User: The target is a DUF4157 domain-containing protein from unclassified Caudoviricetes.

Target sequence: MVIWESFARLLAKKVLGLLAREYMEYEGEKVEILFVRRLIPGWAWAQTWGRVILVRADHGDENSLNFLLRHEVVHVRQWKKYGFFFPFAYLFSSVKAFLSGKHPYYDNEFEAEAYKRG

Starting nanobody, numbered sequentially: QVQLVESGGGLVQPGGSLRLSCAASGFTEPISYMGWYRQAPGKQRELVARFSVVRSPEYADSVKGRFTISGDNAKNTVYLQMNSLKPEDTAVYYCNAITYTEDRPGEEDHYWGQGTQVTVSS

The two are predicted to dock like this:
């Protein structure tokens, strides 16, 4: 997962328009937050890469940030469980949902968990 | 070289207004916070206002409703509009910038300007 964290930092710096970096402990998890101008895909507000959380700078106020972080910290715990292989597990879950005639994002087991527990 | 350059201080009568500016240059890491601290003679330096492009501004209780911090992200510049000034606002006002590096996670790197004097007297 360190390799994915390094990739996320590089992507934030070179492509996503990195504006600010912060470190915090959120619900028992030590996380690095990178505030960026844009995300890929463009409709996303936040995205988790290991313990690195990318957050769009236009997320709104502190309440909006808390709402996003409650969701993303579930992904941090999922990353800790699967490690380097989490992107592959995530992709497999999306493919499985799609082939079952379901939504590849909302019916992805990791996203469903993040919405339920976040 | 990292620099924080303050301007806009001076002498003003009670009830008056001043606008402080601070321009940042030479930073290689993104500036996560910029703000203003003040230090009156014989007192400790205290936070006045803190600005971030990604979080709501913070204010000391003693200045809420009178002071407004704002920023120009494109110029790495912050402004402090000080209204309804009181003699107790007399202090040296210091610009502050905070950055973080991945080398030392969770550790704040603080940078300070030279300070600008604000004097509020009859």

Expert: All structures and outcomes here are computed, and none is confirmed by experiment.

User: The first step pairs Ser32 to Asn in CDR1 with Thr101 to Ile in CDR3. Ser32 hydrogen-bonds to the target's Arg21 backbone, while Thr101 only grazes target Arg21 and Tyr23. Is binding diminished?

Expert: Yes, it is predicted to be diminished. Asn32 keeps the bond and meets target Ala20, and Ile101 makes a backbone hydrogen bond to target Tyr23, but binder Tyr33 stops packing on target Glu22. Either mutation could be responsible. The starting design remains the parent.

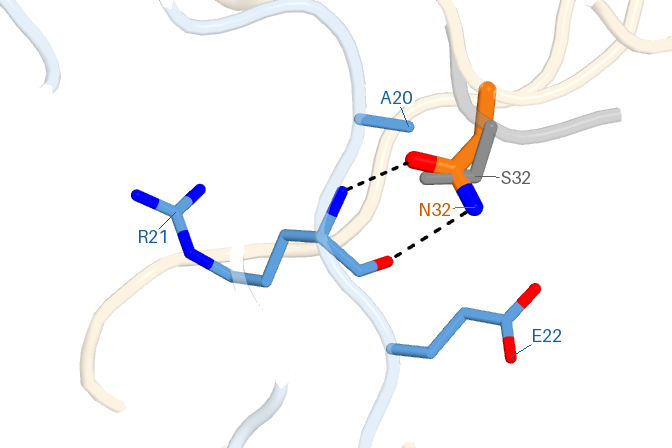
Ser32 to Asn near target Ala20, Arg21 and Glu22, with the old side chain gray, the new orange and the target blue. Each close-up shows one of several predicted models, with close polar atoms joined by dashes; some don't hold up in repeat predictions, and the text doesn't count them.

User: Is Ser32 to Glu alone, at that same backbone contact, better, worse or the same?

Expert: Far worse, by prediction. No reliable bound arrangement emerges. Glutamate is longer and lacks serine's hydroxyl donor, so it probably fits poorly against the target's strand.

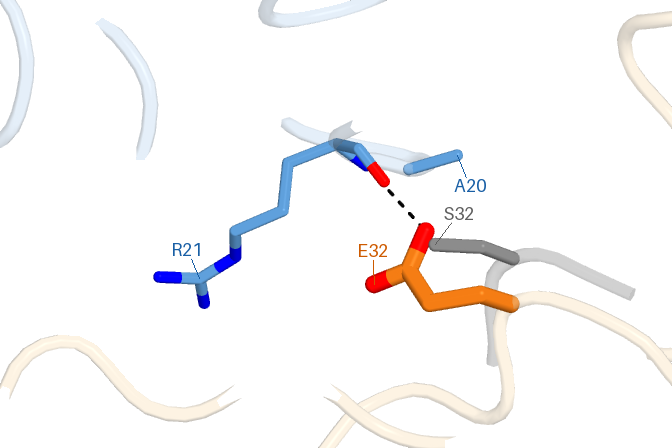
Ser32 to Glu beside target Ala20 and Arg21.

User: Next are Ser32 to Ile and, in CDR2, Val54 to Tyr. Val54 rests on target Phe35 and Ala57. What are they likely to do to binding?

Expert: Likely diminish it greatly. The binder cannot be placed with confidence. Both side chains grow, so crowding is plausible at either site.

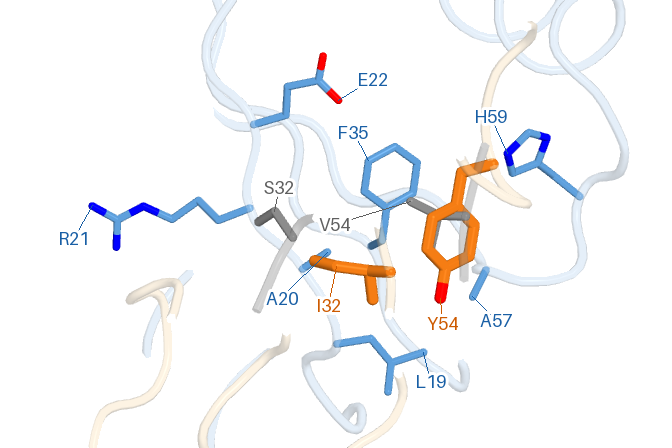
Ser32 to Ile and Val54 to Tyr, with target residues including Arg21, Phe35 and Ala57.

User: Pro30 in CDR1 lies against target Leu18, Leu19 and Ala20. Characterise the outcome of Pro30 to Val.

Expert: Improved predicted binding, so this becomes the parent. Valine touches the same residues, leaving the gain unexplained by contacts. It may suit this hydrophobic patch while letting the backbone settle more freely.

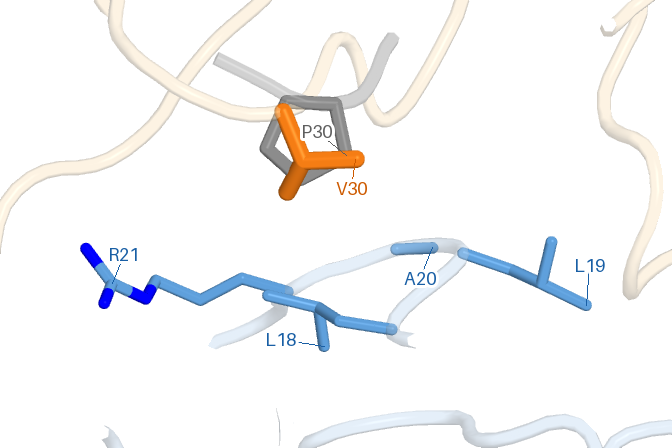
Pro30 to Val beside target Leu18, Leu19 and Ala20.

User: Does Thr101 to Pro, at that lightly touching CDR3 position, strengthen binding?

Expert: Yes, modelled binding strengthens, and Pro101 joins the parent. Its backbone hydrogen-bonds to target Tyr23, while neighbouring Glu102 gains a salt bridge to target Lys13 and packs on target Arg21. The ring may hold the loop in a favorable shape.

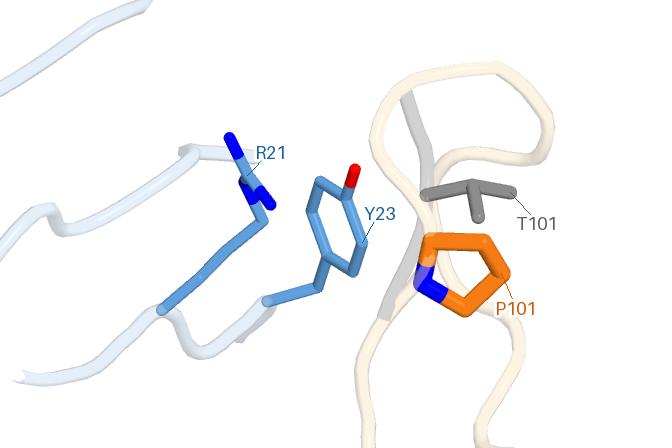
Thr101 to Pro near target Arg21 and Tyr23.

User: Ser56 in CDR2 has no consistent target contact. Should Ser56 to Pro bind worse than the parent?

Expert: No, it is expected to bind about the same. Proline makes no lasting contact either, and the parent keeps serine.

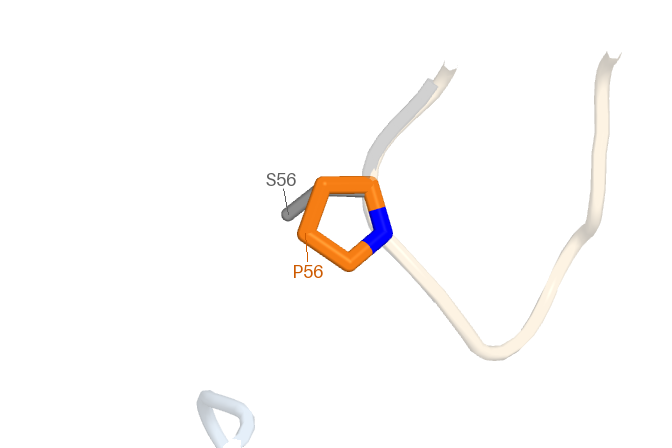
Ser56 to Pro, with no target residue close enough to draw.

User: Now Tyr33 to Trp with Pro101 to Phe. Tyr33 hydrogen-bonds to and packs on target Glu22, and Pro101 has its backbone bond to target Tyr23. Is binding diminished?

Expert: Yes, in the prediction. Both bonds survive and binder Arg55 and Ser56 gain contacts, but Trp33 does not pack on Glu22, and binder Glu102 stops packing on target Arg21. Poorer fit or a looser CDR3 could explain it.

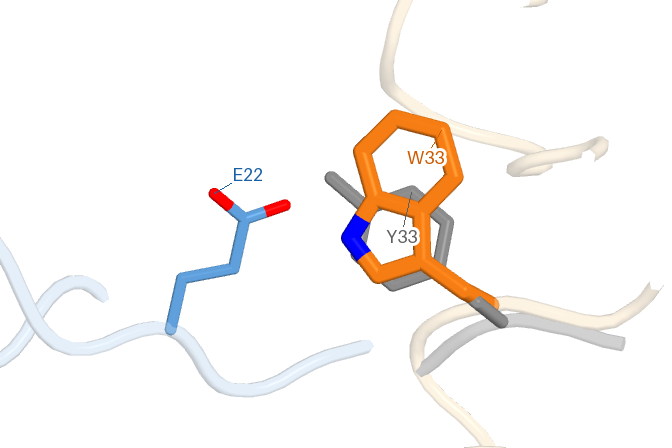
Tyr33 to Trp beside target Glu22.

User: In CDR3, Glu102 forms salt bridges with target Lys13 and Arg21 and packs on target Arg9, while Pro105 lies on target Tyr23. How does Glu102 to Trp with Pro105 to Met compare with the parent?

Expert: It is predicted to be much worse. Trp102 touches target Arg9, Leu18 and Arg21, and Met105 still meets Tyr23, but the salt bridges vanish. This basic patch probably wants a negative charge, though losing proline may also matter.

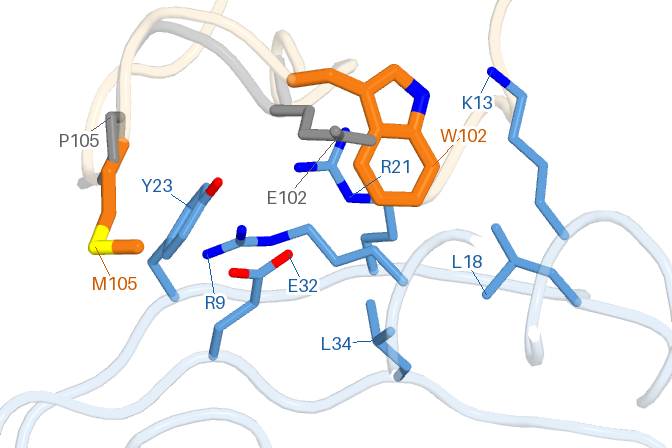
Glu102 to Trp and Pro105 to Met, with target residues including Arg9, Lys13, Arg21 and Tyr23.

User: Arg104 in CDR3 only brushes target Tyr23. What is Arg104 to Tyr likely to do?

Expert: Likely diminish binding. Tyrosine makes equally little contact, so the interface offers no clear explanation.

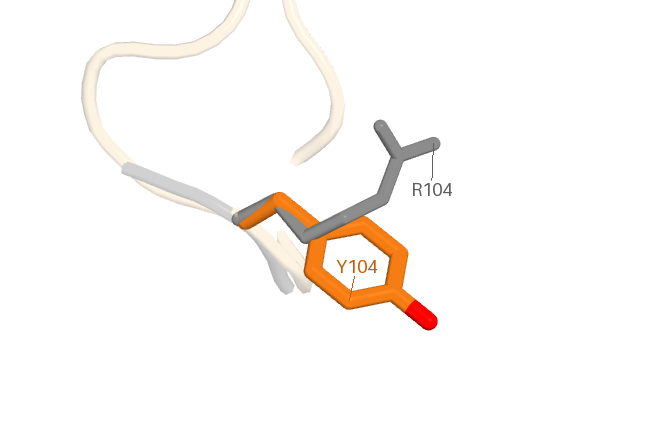
Arg104 to Tyr, with no target residue near enough to show.

User: Tyr100 in CDR3 lies along target Arg21, Glu22 and Tyr23, with a backbone hydrogen bond to Arg21. Characterise Tyr100 to Leu.

Expert: Severely impaired binding is predicted. Leucine keeps only the Tyr23 contact and loses the backbone bond. Tyrosine's flat ring probably covers this strand in a way leucine cannot.

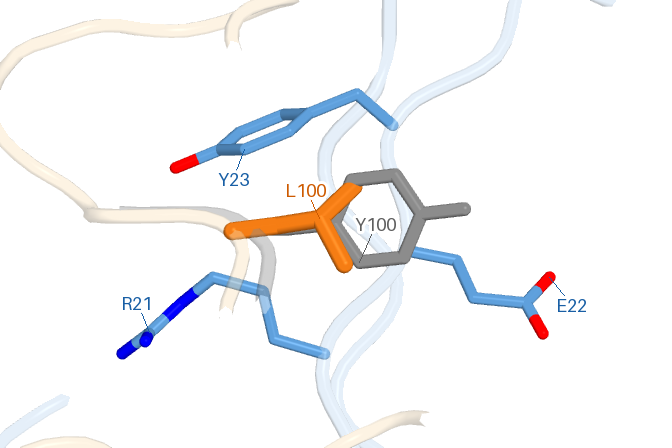
Tyr100 to Leu beside target Arg21, Glu22 and Tyr23.

User: Val54 currently contacts target Ala20, Phe35 and Ala57. Does Val54 to Leu strengthen binding?

Expert: No, computed binding gets weaker. Leucine retains Ala20 and Phe35 but loses Ala57. Both side chains are hydrophobic, which suggests the site prefers valine's compact shape.

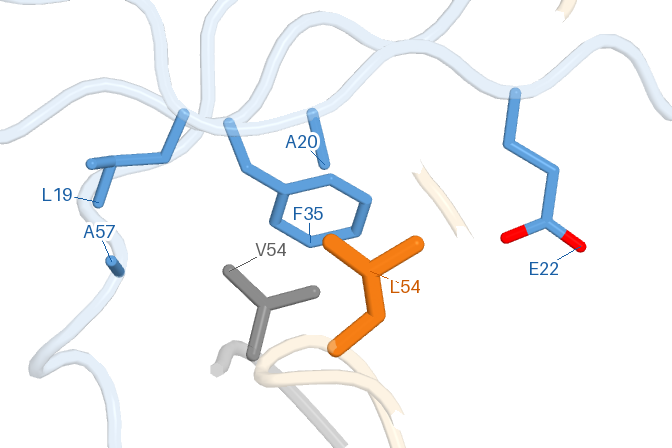
Val54 to Leu near target Ala20, Phe35 and Ala57.

User: Neither Pro57 nor Glu58 in CDR2 steadily touches the target. Should Pro57 to Ile with Glu58 to Lys bind worse?

Expert: No, it is expected to bind better, and both mutations enter the parent. Neither new residue makes steady contact, but binder Arg55 gains packing on target Phe35 and Leu65, and Val54 trades target Ala20 for Leu19. The pair may act indirectly by repositioning CDR2.

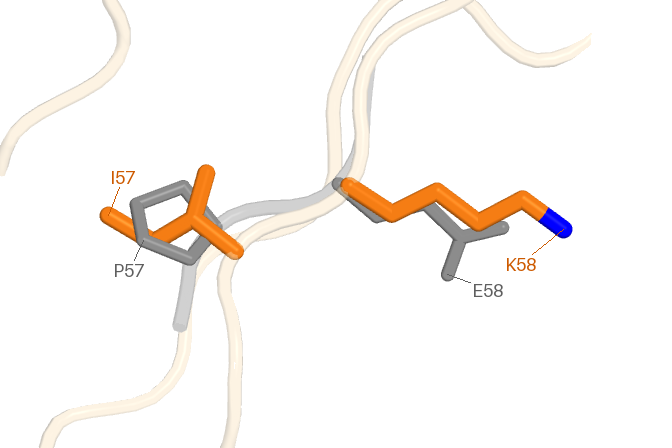
Pro57 to Ile and Glu58 to Lys, with no target residue close enough to draw.

User: Besides that packing, Arg55 forms salt bridges with target Glu22 and Glu62. Is binding diminished by Arg55 to Tyr?

Expert: Yes, the prediction is a sharp loss. Tyrosine touches only target Phe35, and the hydrogen bonds that Ser56 makes to Glu62 in this parent disappear too. Arginine probably suits the site by offering both a positive charge and a long stem for packing.

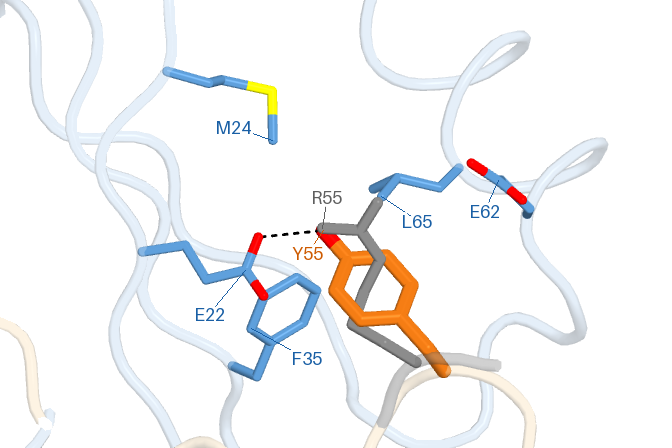
Arg55 to Tyr, with target residues including Glu22, Phe35, Glu62 and Leu65.

User: Tyr100 and Pro101 make backbone bonds to target Arg21 and Tyr23, respectively. Is Tyr100 to Asn with Pro101 to Ser better, worse or the same?

Expert: Far worse, as modelled. Both bonds persist and Asn100 adds one to the Arg21 backbone, but packing on target Glu22 is lost. Hydrogen bonds apparently cannot make up for losing the aromatic ring, the proline, or both.

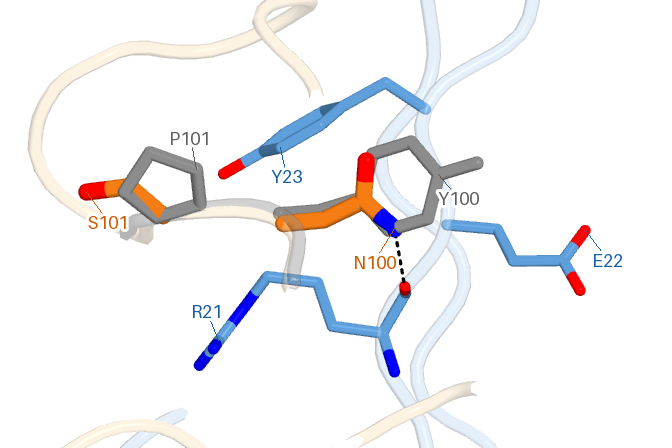
Tyr100 to Asn and Pro101 to Ser along target Arg21, Glu22 and Tyr23.

User: What about Ser32 to Glu with Val54 to Phe? Ser32 still bonds to the target's Arg21 backbone, and Val54 sits against target Leu19, Phe35 and Ala57.

Expert: They are likely to diminish binding greatly, and no dependable complex is predicted. Glu32 does this alone in the starting design, so little can be inferred about Phe54.

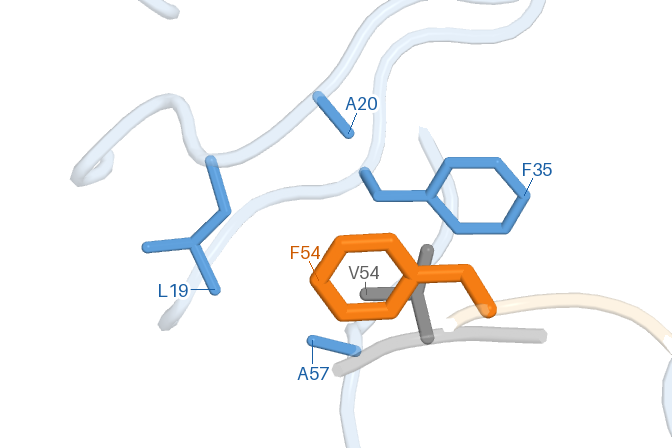
Val54 to Phe near target Leu19, Phe35 and Ala57.

User: Ser56 packs on and hydrogen-bonds to target Glu62, and Tyr100 spans target Arg21 to Tyr23. Characterise Ser56 to Thr with Tyr100 to Trp.

Expert: Impaired predicted binding. Threonine preserves serine's contacts, tryptophan keeps the packing, and binder Val54 gains a backbone bond to target His59. However, positions 100 and 101 lose their backbone bonds to Arg21 and Tyr23. The larger ring may displace CDR3, though it is not tested alone.

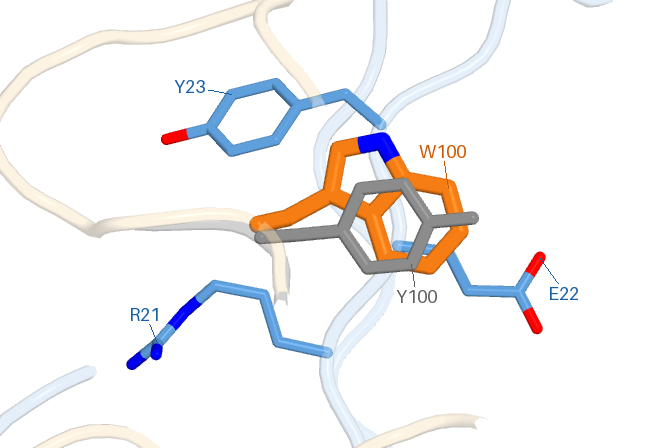
Tyr100 to Trp beside target Arg21, Glu22 and Tyr23.

User: Val30 covers target Leu18 to Ala20, and Pro101 bonds to target Tyr23. Does Val30 to Pro with Pro101 to Thr strengthen binding?

Expert: No, predicted binding gets much weaker. Pro30 misses Ala20, Thr101 loses the backbone bond, and binder Val54 and Arg55 shed some packing. Undoing these earlier gains seems to unsettle CDR2 as well.

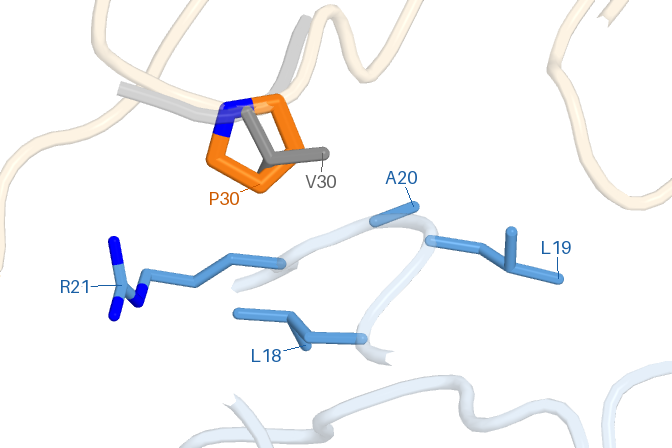
Val30 to Pro near target Leu18, Leu19 and Ala20.

User: Which design is best overall?

Expert: The one carrying Pro30 to Val, Thr101 to Pro, Pro57 to Ile and Glu58 to Lys. It is predicted to bind far better than the start, with a confidently modelled interface.

Its sequence: QVQLVESGGGLVQPGGSLRLSCAASGFTEVISYMGWYRQAPGKQRELVARFSVVRSIKYADSVKGRFTISGDNAKNTVYLQMNSLKPEDTAVYYCNAITYPEDRPGEEDHYWGQGTQVTVSS

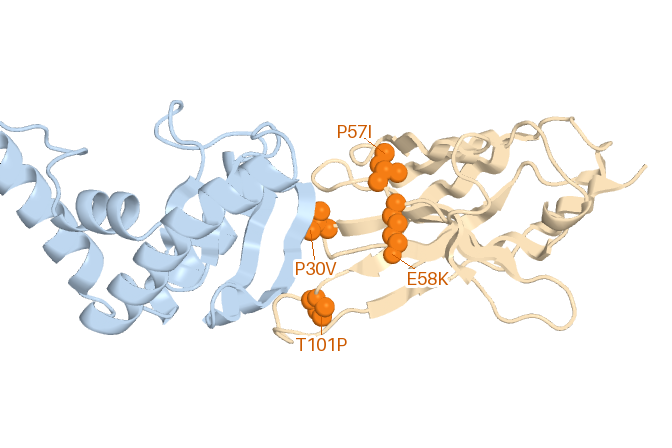
The final complex, with the target pale blue, the binder pale orange and the changed side chains as orange spheres.

User: What does this target want from a binder?

Expert: The predictions favor a close fit along target Leu18 to Tyr23, with matching charges on either side. On the binder, that means hydrophobic Val30, small Ser32 bonding to the target backbone, Tyr33 and Tyr100 packing on the strand, and Pro101 shaping CDR3. Acidic Glu29 and Glu102 meet target Arg21, with Glu102 also reaching Lys13, while basic Arg55 pairs with target Glu22 and Glu62. Compact Val54 suits the patch around target Phe35, and Ile57 with Lys58 appears to help indirectly.

They disfavor larger side chains at binder positions 32 and 54, replacing Tyr100, and trading the charges at 55, 102 or 104 for aromatic bulk, although some of that evidence comes from paired mutations.